Scientist: The target is the phosphomevalonate dehydratase small subunit-like domain-containing protein from Bacillota: MEKITVKCKTAVYGNVRAELLWANEPMSFWGTVDPRSGVIRDNRHSLYQKNMSGKVLAFTTPKGSSGTGLIILEQIRIGCAPAAIINLRSDPVVLTGPIIAKRFYNVDIPVVNISEEDYAKLEGAKEVEFFADRDEIHVYY

The starting minibinder is: GPPWEPALQVQRLQLRNFLIELKILLRYKVRQLRKAGNKKAKDVVMDEFNDVMAQLREIFLASAKAHGIPKDVANREIDKVKARVEAVIRSQ

Computed backbone of the complex, before any changes:
Amino acid sequence: MEKITVKCKTAVYGNVRAELLWANEPMSFWGTVDPRSGVIRDNRHSLYQKNMSGKVLAFTTPKGSSGTGLIILEQIRIGCAPAAIINLRSDPVVLTGPIIAKRFYNVDIPVVNISEEDYAKLEGAKEVEFFADRDEIHVYY
Amino acid sequence: GPPWEPALQVQRLQLRNFLIELKILLRYKVRQLRKAGNKKAKDVVMDEFNDVMAQLREIFLASAKAHGIPKDVANREIDKVKARVEAVIRSQ
Repeated sequence: MEKITVKCKTAVYGNVRAELLWANEPMSFWGTVDPRSGVIRDNRHSLYQKNMSGKVLAFTTPKGSSGTGLIILEQIRIGCAPAAIINLRSDPVVLTGPIIAKRFYNVDIPVVNISEEDYAKLEGAKEVEFFADRDEIHVYY
Repeated sequence: GPPWEPALQVQRLQLRNFLIELKILLRYKVRQLRKAGNKKAKDVVMDEFNDVMAQLREIFLASAKAHGIPKDVANREIDKVKARVEAVIRSQ
């Protein structure tokens, strides 16, 4: 596999390597994601019918209602949450679940922010690796 | 009203949803610690909550600043949620 290293701003640390689900668009969880499975049910979304459970989920920004945090927390409780999240900006809507998971469930779901330029490089990547001890990700093609 | 009032209402909803989730988790955590024989279950959960709340305060304040909400206004809303969660823990 070809690899590149991308600098990031880390909101939640953790050691994870998993398959990438990459979208060049925002994501809403409320009304779009089935929290019992992690399947994306919005037929207008580029990841329609994909399952995020155990995968690195990349989207540009969160959108939609304040209910996104509730969906992510329910996914964490059930065991179908993404393994990690990549987006452009930190947001309370996305961050509350992973922060609570780390402290109360002892589960790390890394959340990182990267530049728009670096985000575009993720198109076509197969896996991404996250680290508990540094602000970079490794992207595998 | 002030130009930041619509953004404050969004923050209030986010904090309200956060409170709902925390009530469920905190009651569960106290129960599990007691089942394991921990005689200080409420103290342990209070300490864990304080750690999480400190981190989440910084996140909510950054969001409030980005939307022009004054820091003292945002902190008062965050403090209300903190106090409600503390009361839930103490009532266990």

Colleague: All the structures and binding outcomes we discuss are computed predictions, not measurements.

Scientist: Tell me what Gln55Ile, on the binder's second helix, does to affinity for the target.

Colleague: It lowers predicted affinity sharply. Gln55 rests against the target's Ile99, whereas the mutant cannot be placed on the target with any confidence. Isoleucine looks like a natural partner for Ile99, but this site may need glutamine's reach or polar tip. The starting design remains the baseline.

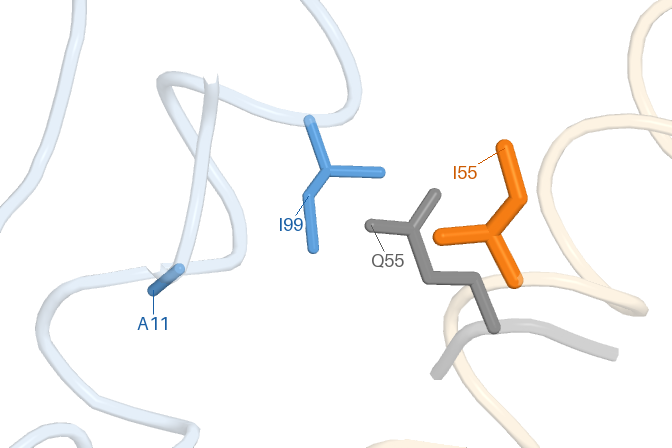
Gln55Ile with target Ala11 and Ile99, showing the old side chain in gray, the new one in orange and target residues in blue. Each close-up shows one of several predicted models, with close polar atoms joined by dashes; the text goes by what most predictions agree on, which may be fewer bonds.

Scientist: True or false: Asn17His, on the first helix, would boost the binder's affinity.

Colleague: False; predicted affinity stays about level. Asparagine hydrogen-bonds to the target's Ser66 and touches Leu70, while histidine lies against Gly67 instead. The exchange appears roughly even, and the baseline keeps asparagine.

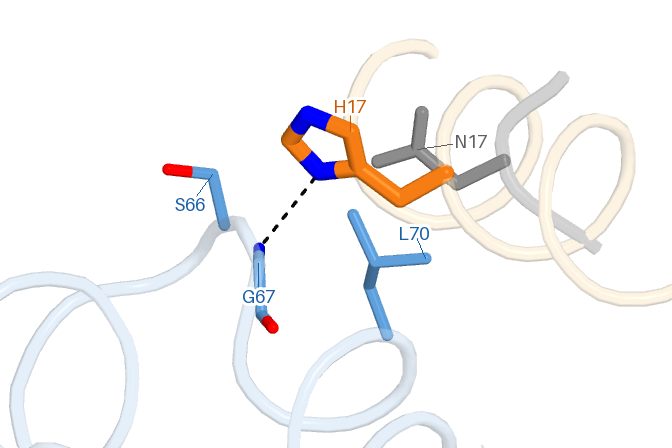
Asn17His beside target Ser66, Gly67 and Leu70.

Scientist: Would the binder bind better or worse after Ile59Val, on the second helix?

Colleague: Much better, according to the prediction. Both side chains meet the target's Pro92 and Leu95, so the contacts alone don't explain the gain. Valine keeps the branched, hydrophobic character with one carbon fewer, which may let the helix settle more comfortably. Ile59Val joins the baseline.

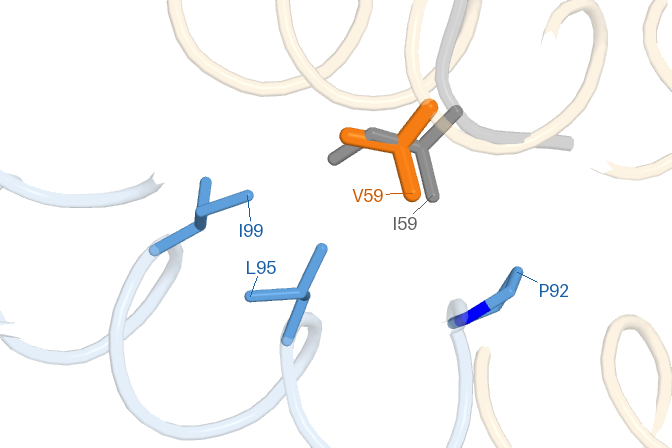
Ile59Val with target Pro92, Leu95 and Ile99.

Scientist: Is binding enhanced by Leu26Trp, on the first helix?

Colleague: No, predicted binding is diminished. Tryptophan touches the target's Phe104, as leucine does. Elsewhere, binder Leu25 loses target Tyr105, while binder Phe18 picks up target Thr96. The bulky ring may disturb the neighbouring packing, and the substitution is dropped.

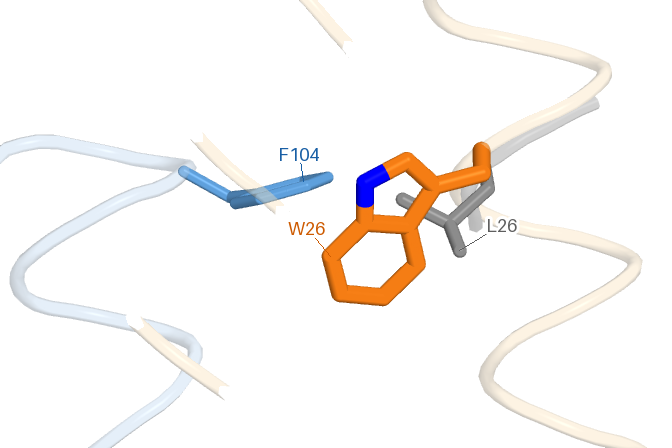
Leu26Trp next to target Phe104.

Scientist: How do Glu21Ile, Leu25Arg and Lys29Met, together on the first helix, alter recognition of the target?

Colleague: Modelled recognition worsens greatly. Ile21 still meets the target's Leu70 and Leu73, but gives up glutamate's contact with Gly69 and its hydrogen bond to the Leu70 backbone. Arg25 hydrogen-bonds to target Tyr105 but leaves Phe104, which Met29 now contacts more fully than lysine does. Binder Glu48 also forms a salt bridge with target Arg103. Losing the backbone bond could be costly, though no single substitution can be blamed. None is kept.

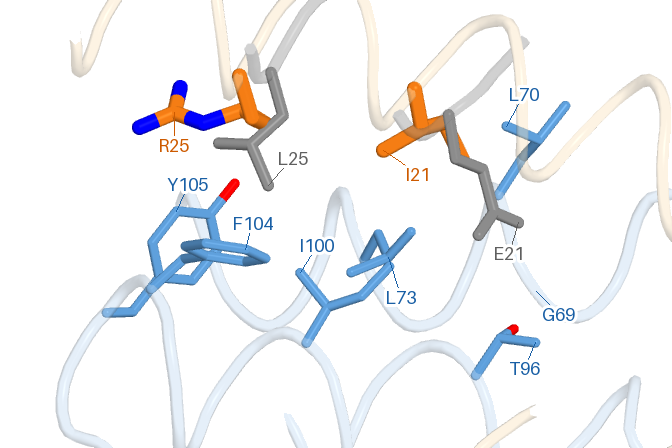
Glu21Ile and Leu25Arg among target residues including Gly69, Leu70, Leu73, Phe104 and Tyr105.

Scientist: Is the combination of Leu26Ala, Asp51Asn and Phe60Tyr likely to strengthen binding?

Colleague: No, it is expected to weaken it. Ala26 no longer reaches the target's Phe104. On the second helix, neutral Asn51 touches target Arg103 without aspartate's salt bridge, and Tyr60 keeps target Pro92 but loses Thr96. Any of these losses could matter, and the baseline stands.

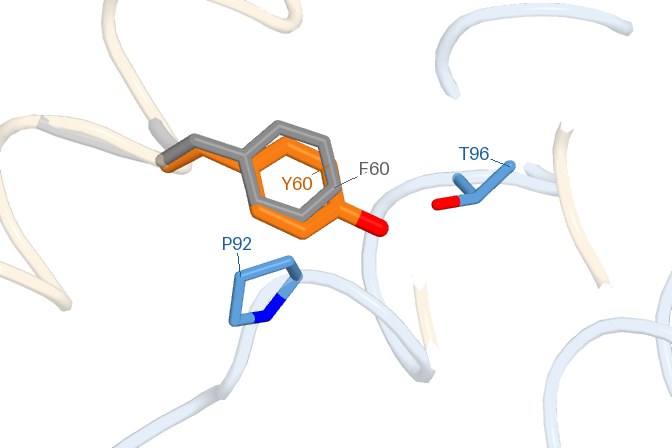
Phe60Tyr with target Pro92 and Thr96.

Scientist: Tell me what Glu48Ile, on the second helix, does to affinity.

Colleague: It raises predicted affinity. Both residues lie against the target's Arg103 and Phe104. An acid might seem the better neighbour for arginine, but isoleucine probably suits the aromatic ring and the hydrocarbon part of the arginine side chain. Glu48Ile is carried forward.

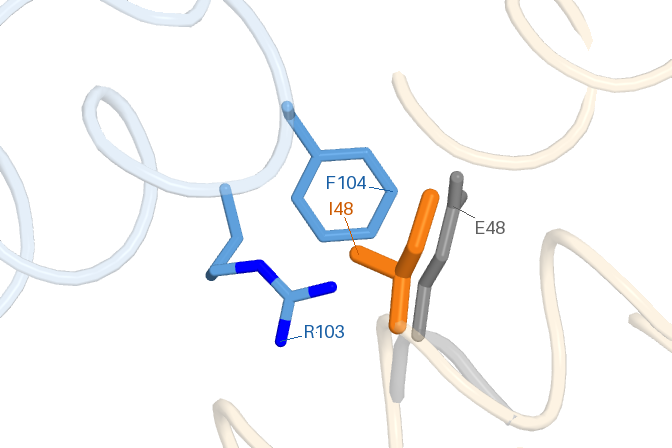
Glu48Ile beside target Arg103 and Phe104.

Scientist: True or false: Leu25Val, Gln55Leu and Ile78Leu together would boost affinity.

Colleague: False; computed affinity falls steeply. In the baseline, Leu25 meets the target's Phe104 and Tyr105, Gln55 meets its Ile99, and Ile78, on the binder's third helix, makes no lasting contact. The mutant has no reliable bound arrangement to compare. That echoes Gln55Ile and makes the loss of glutamine a suspect, although this mutant doesn't isolate it. The baseline is unchanged.

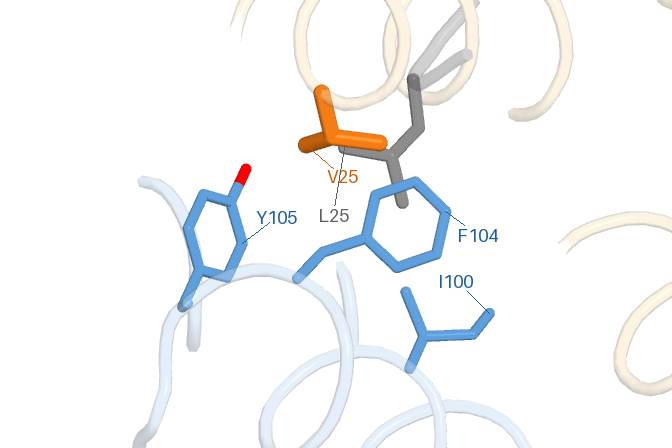
Leu25Val with target Ile100, Phe104 and Tyr105.

Scientist: Would the binder bind better or worse after Leu26Val?

Colleague: Better, in the prediction. Valine retains the contact with the target's Phe104. Along the same helix, binder Phe18 gains target Gly69 and Thr96, and binder Glu21 forms a salt bridge with target Arg77. Valine may be large enough to reach the ring, unlike alanine, yet compact enough to seat the helix better than leucine or tryptophan. It enters the baseline.

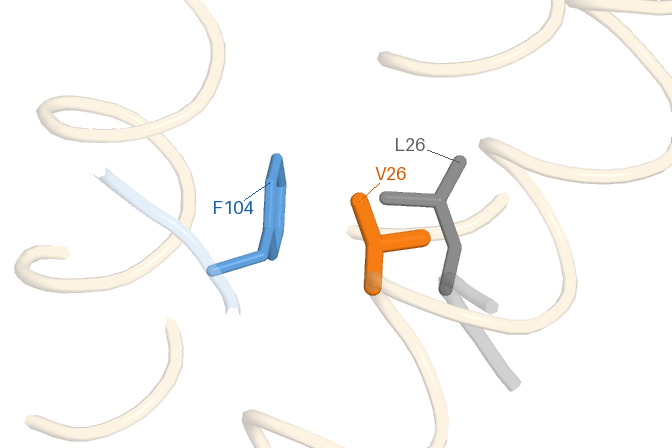
Leu26Val next to target Phe104.

Scientist: Is binding enhanced in the mutant with Asn17Ile, Leu25Gln and Phe60Glu?

Colleague: No, it is predicted to diminish. Ile17 keeps asparagine's contact with the target's Leu70. Gln25 touches target Ile100 and Phe104 and replaces leucine's packing against Tyr105 with a hydrogen bond. Glu60 holds target Pro92 but loses Thr96. Polar groups may be costly on these largely nonpolar surfaces, but the effects can't be separated. All three are set aside.

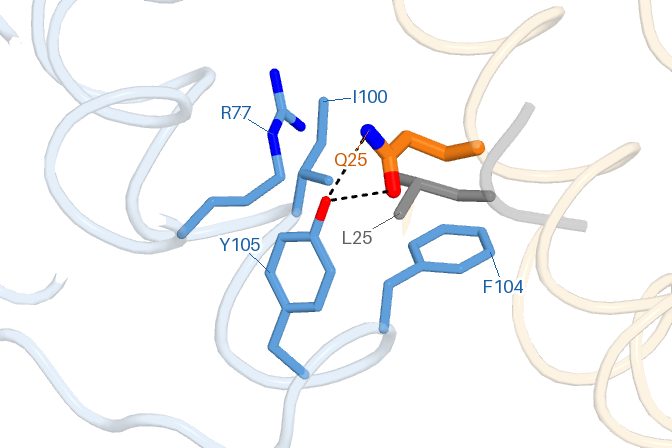
Leu25Gln with target Arg77, Ile100, Phe104 and Tyr105.

Scientist: How does Leu22Tyr, on the first helix, alter recognition?

Colleague: Predicted recognition worsens. Tyrosine meets the target's Ile100 just as leucine does, but binder Glu21 loses its salt bridge to target Arg77, and binder Phe18 leaves target Gly69. New hydrogen bonds elsewhere, to the target's Ser66 and Phe104 backbone, apparently don't compensate. The larger ring may fit poorly, so Leu22 stays.

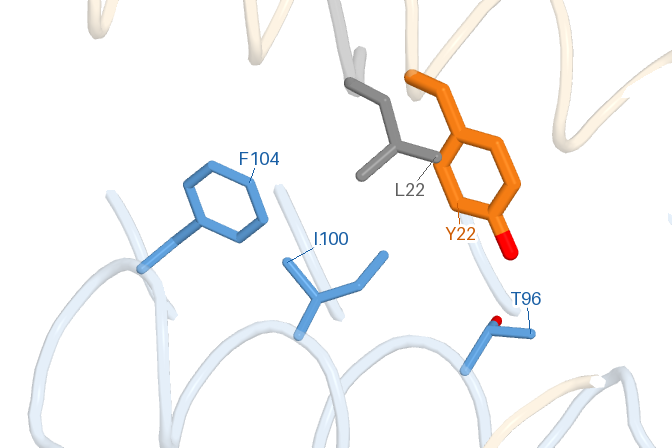
Leu22Tyr beside target Thr96, Ile100 and Phe104.

Scientist: Is Leu25Ala likely to strengthen binding?

Colleague: No, the prediction is roughly neutral. Alanine keeps the target's Phe104 and lets go of Tyr105. The salt bridge to target Arg77 also disappears, while binder Asn17 gains hydrogen bonds to target Ser66. These shifts may balance, suggesting that leucine's bulk is dispensable here. With no clear gain, the baseline keeps Leu25.

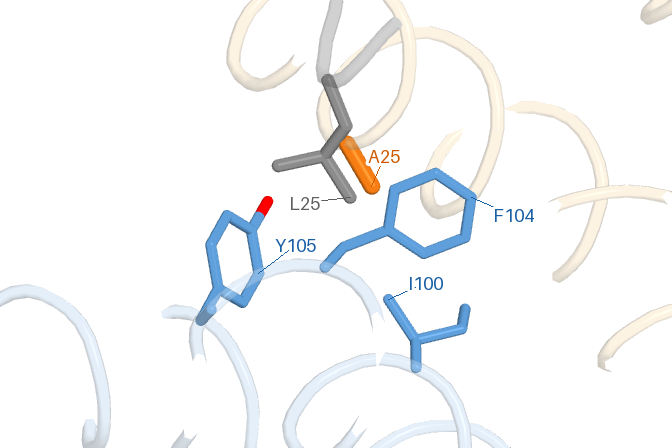
Leu25Ala with target Ile100, Phe104 and Tyr105.

Scientist: Tell me what Lys29Ile does to affinity.

Colleague: It lowers modelled affinity. Lysine rests against the target's Phe104, while isoleucine also reaches Leu73 and Ile100. However, the binder shifts position, and its Gln14, Asn17 and Phe18 lose target Ser66, Leu70 and Gly69, respectively. Extra hydrophobic contact at one end of the helix may come at the expense of the fit at the other. Lys29 stays.

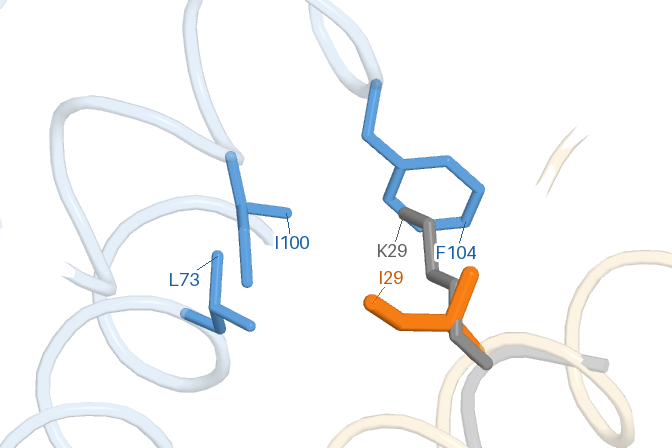
Lys29Ile with target Leu73, Ile100 and Phe104, the old binder superimposed on the new pose.

Scientist: True or false: Ser63Ile, on the second helix, would boost affinity.

Colleague: False; expected affinity goes down. Either residue touches the target's Pro92, but with isoleucine there, binder Phe60 loses its own contact with that proline. The larger side chain may compete with its neighbour one helical turn away. The baseline retains serine.

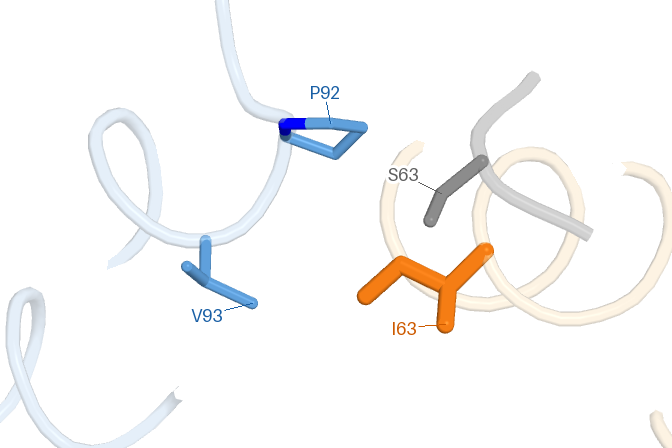
Ser63Ile beside target Pro92 and Val93.

Scientist: Would the binder bind better or worse after Asn17His, Phe18Leu and Leu25Val?

Colleague: Better, as modelled. Where asparagine meets only the target's Leu70, His17 also lies against Ser66 and Gly67 and hydrogen-bonds to Ser66. Leu18 keeps target Thr96 and releases Gly69. Val25 adds target Leu73 and Ile100 to Phe104 and Tyr105. Smaller side chains at binder positions 18 and 25 may let the helix nestle in, even though the salt bridge to target Arg77 is lost. Histidine alone is neutral in the starting design, and Val25 also appears in a much poorer mutant, so the credit belongs to the combination. All three are kept.

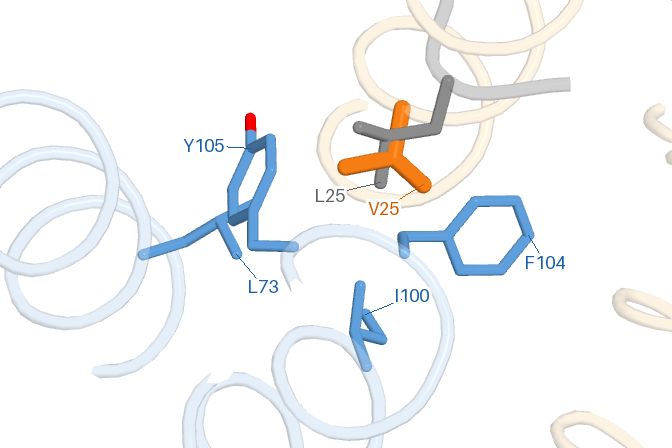
Leu25Val among target Leu73, Ile100, Phe104 and Tyr105.

Scientist: Is binding enhanced by Gln14His, Asp51Gln and Val59Tyr together?

Colleague: No, predicted binding is diminished. On the first helix, His14 keeps the target's Val93 and adds Ser66. Gln51 only grazes target Arg103, with no salt bridge. Tyr59 keeps target Leu95 but trades Pro92 for Ser90 and Ile99. Both the missing charge and the added bulk at binder position 59 are plausible causes, and the baseline stands.

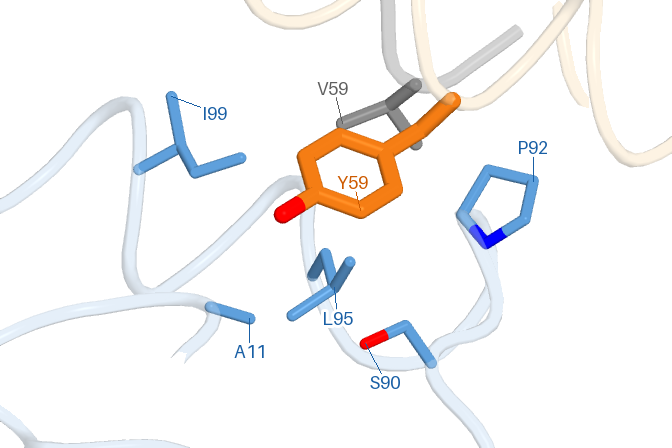
Val59Tyr with target Ala11, Ser90, Pro92, Leu95 and Ile99.

Scientist: Which design comes out best overall?

Colleague: The one carrying Asn17His, Phe18Leu, Leu25Val, Leu26Val, Glu48Ile and Ile59Val. It has a confidently modelled interface and is predicted to bind far better than the start: GPPWEPALQVQRLQLRHLLIELKIVVRYKVRQLRKAGNKKAKDVVMDIFNDVMAQLREVFLASAKAHGIPKDVANREIDKVKARVEAVIRSQ

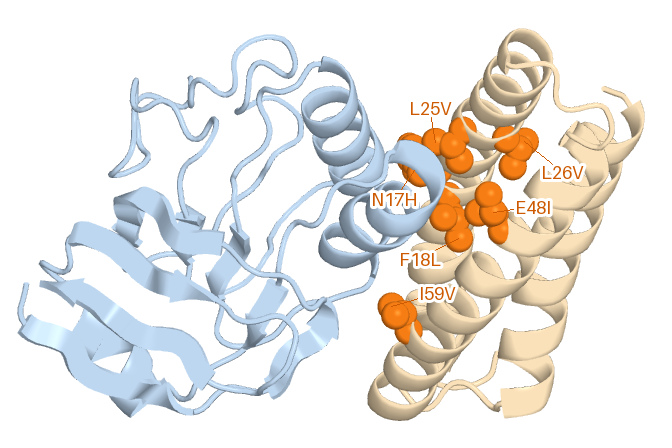
The whole final complex, with the target in pale blue, the binder in pale orange and side chains that differ from the start as orange spheres.

Scientist: So what does this target want from a binder?

Colleague: The predictions favor two helices presenting compact hydrophobic side chains to a largely nonpolar, helical surface. On the binder's first helix, Leu18 meets target Thr96, while Leu22, Val25 and Val26 cover the patch around target Ile100 and Phe104, with alanine also tolerated at 25. On the second, Ile48 and Val52 lie against target Arg103 and Phe104, Leu56 meets target Thr96 and Ile99, and Val59, Phe60 and a small Ser63 gather around target Pro92.

They also favor a few polar partners: binder His17 at the target's Ser66 loop, Glu21 hydrogen-bonding to target Thr96, Asp51 paired with target Arg103, and Gln55 against target Ile99. The support for His17, Glu21 and Asp51 is less direct, since it comes from combined substitutions.

The predictions argue against large aromatic rings at binder positions 22 and 26, and possibly 59, against isoleucine at 29 or 63, and especially against swapping Gln55 for a branched hydrophobic residue. On this surface, they favor a side chain sized to its site over one that is simply larger or more hydrophobic.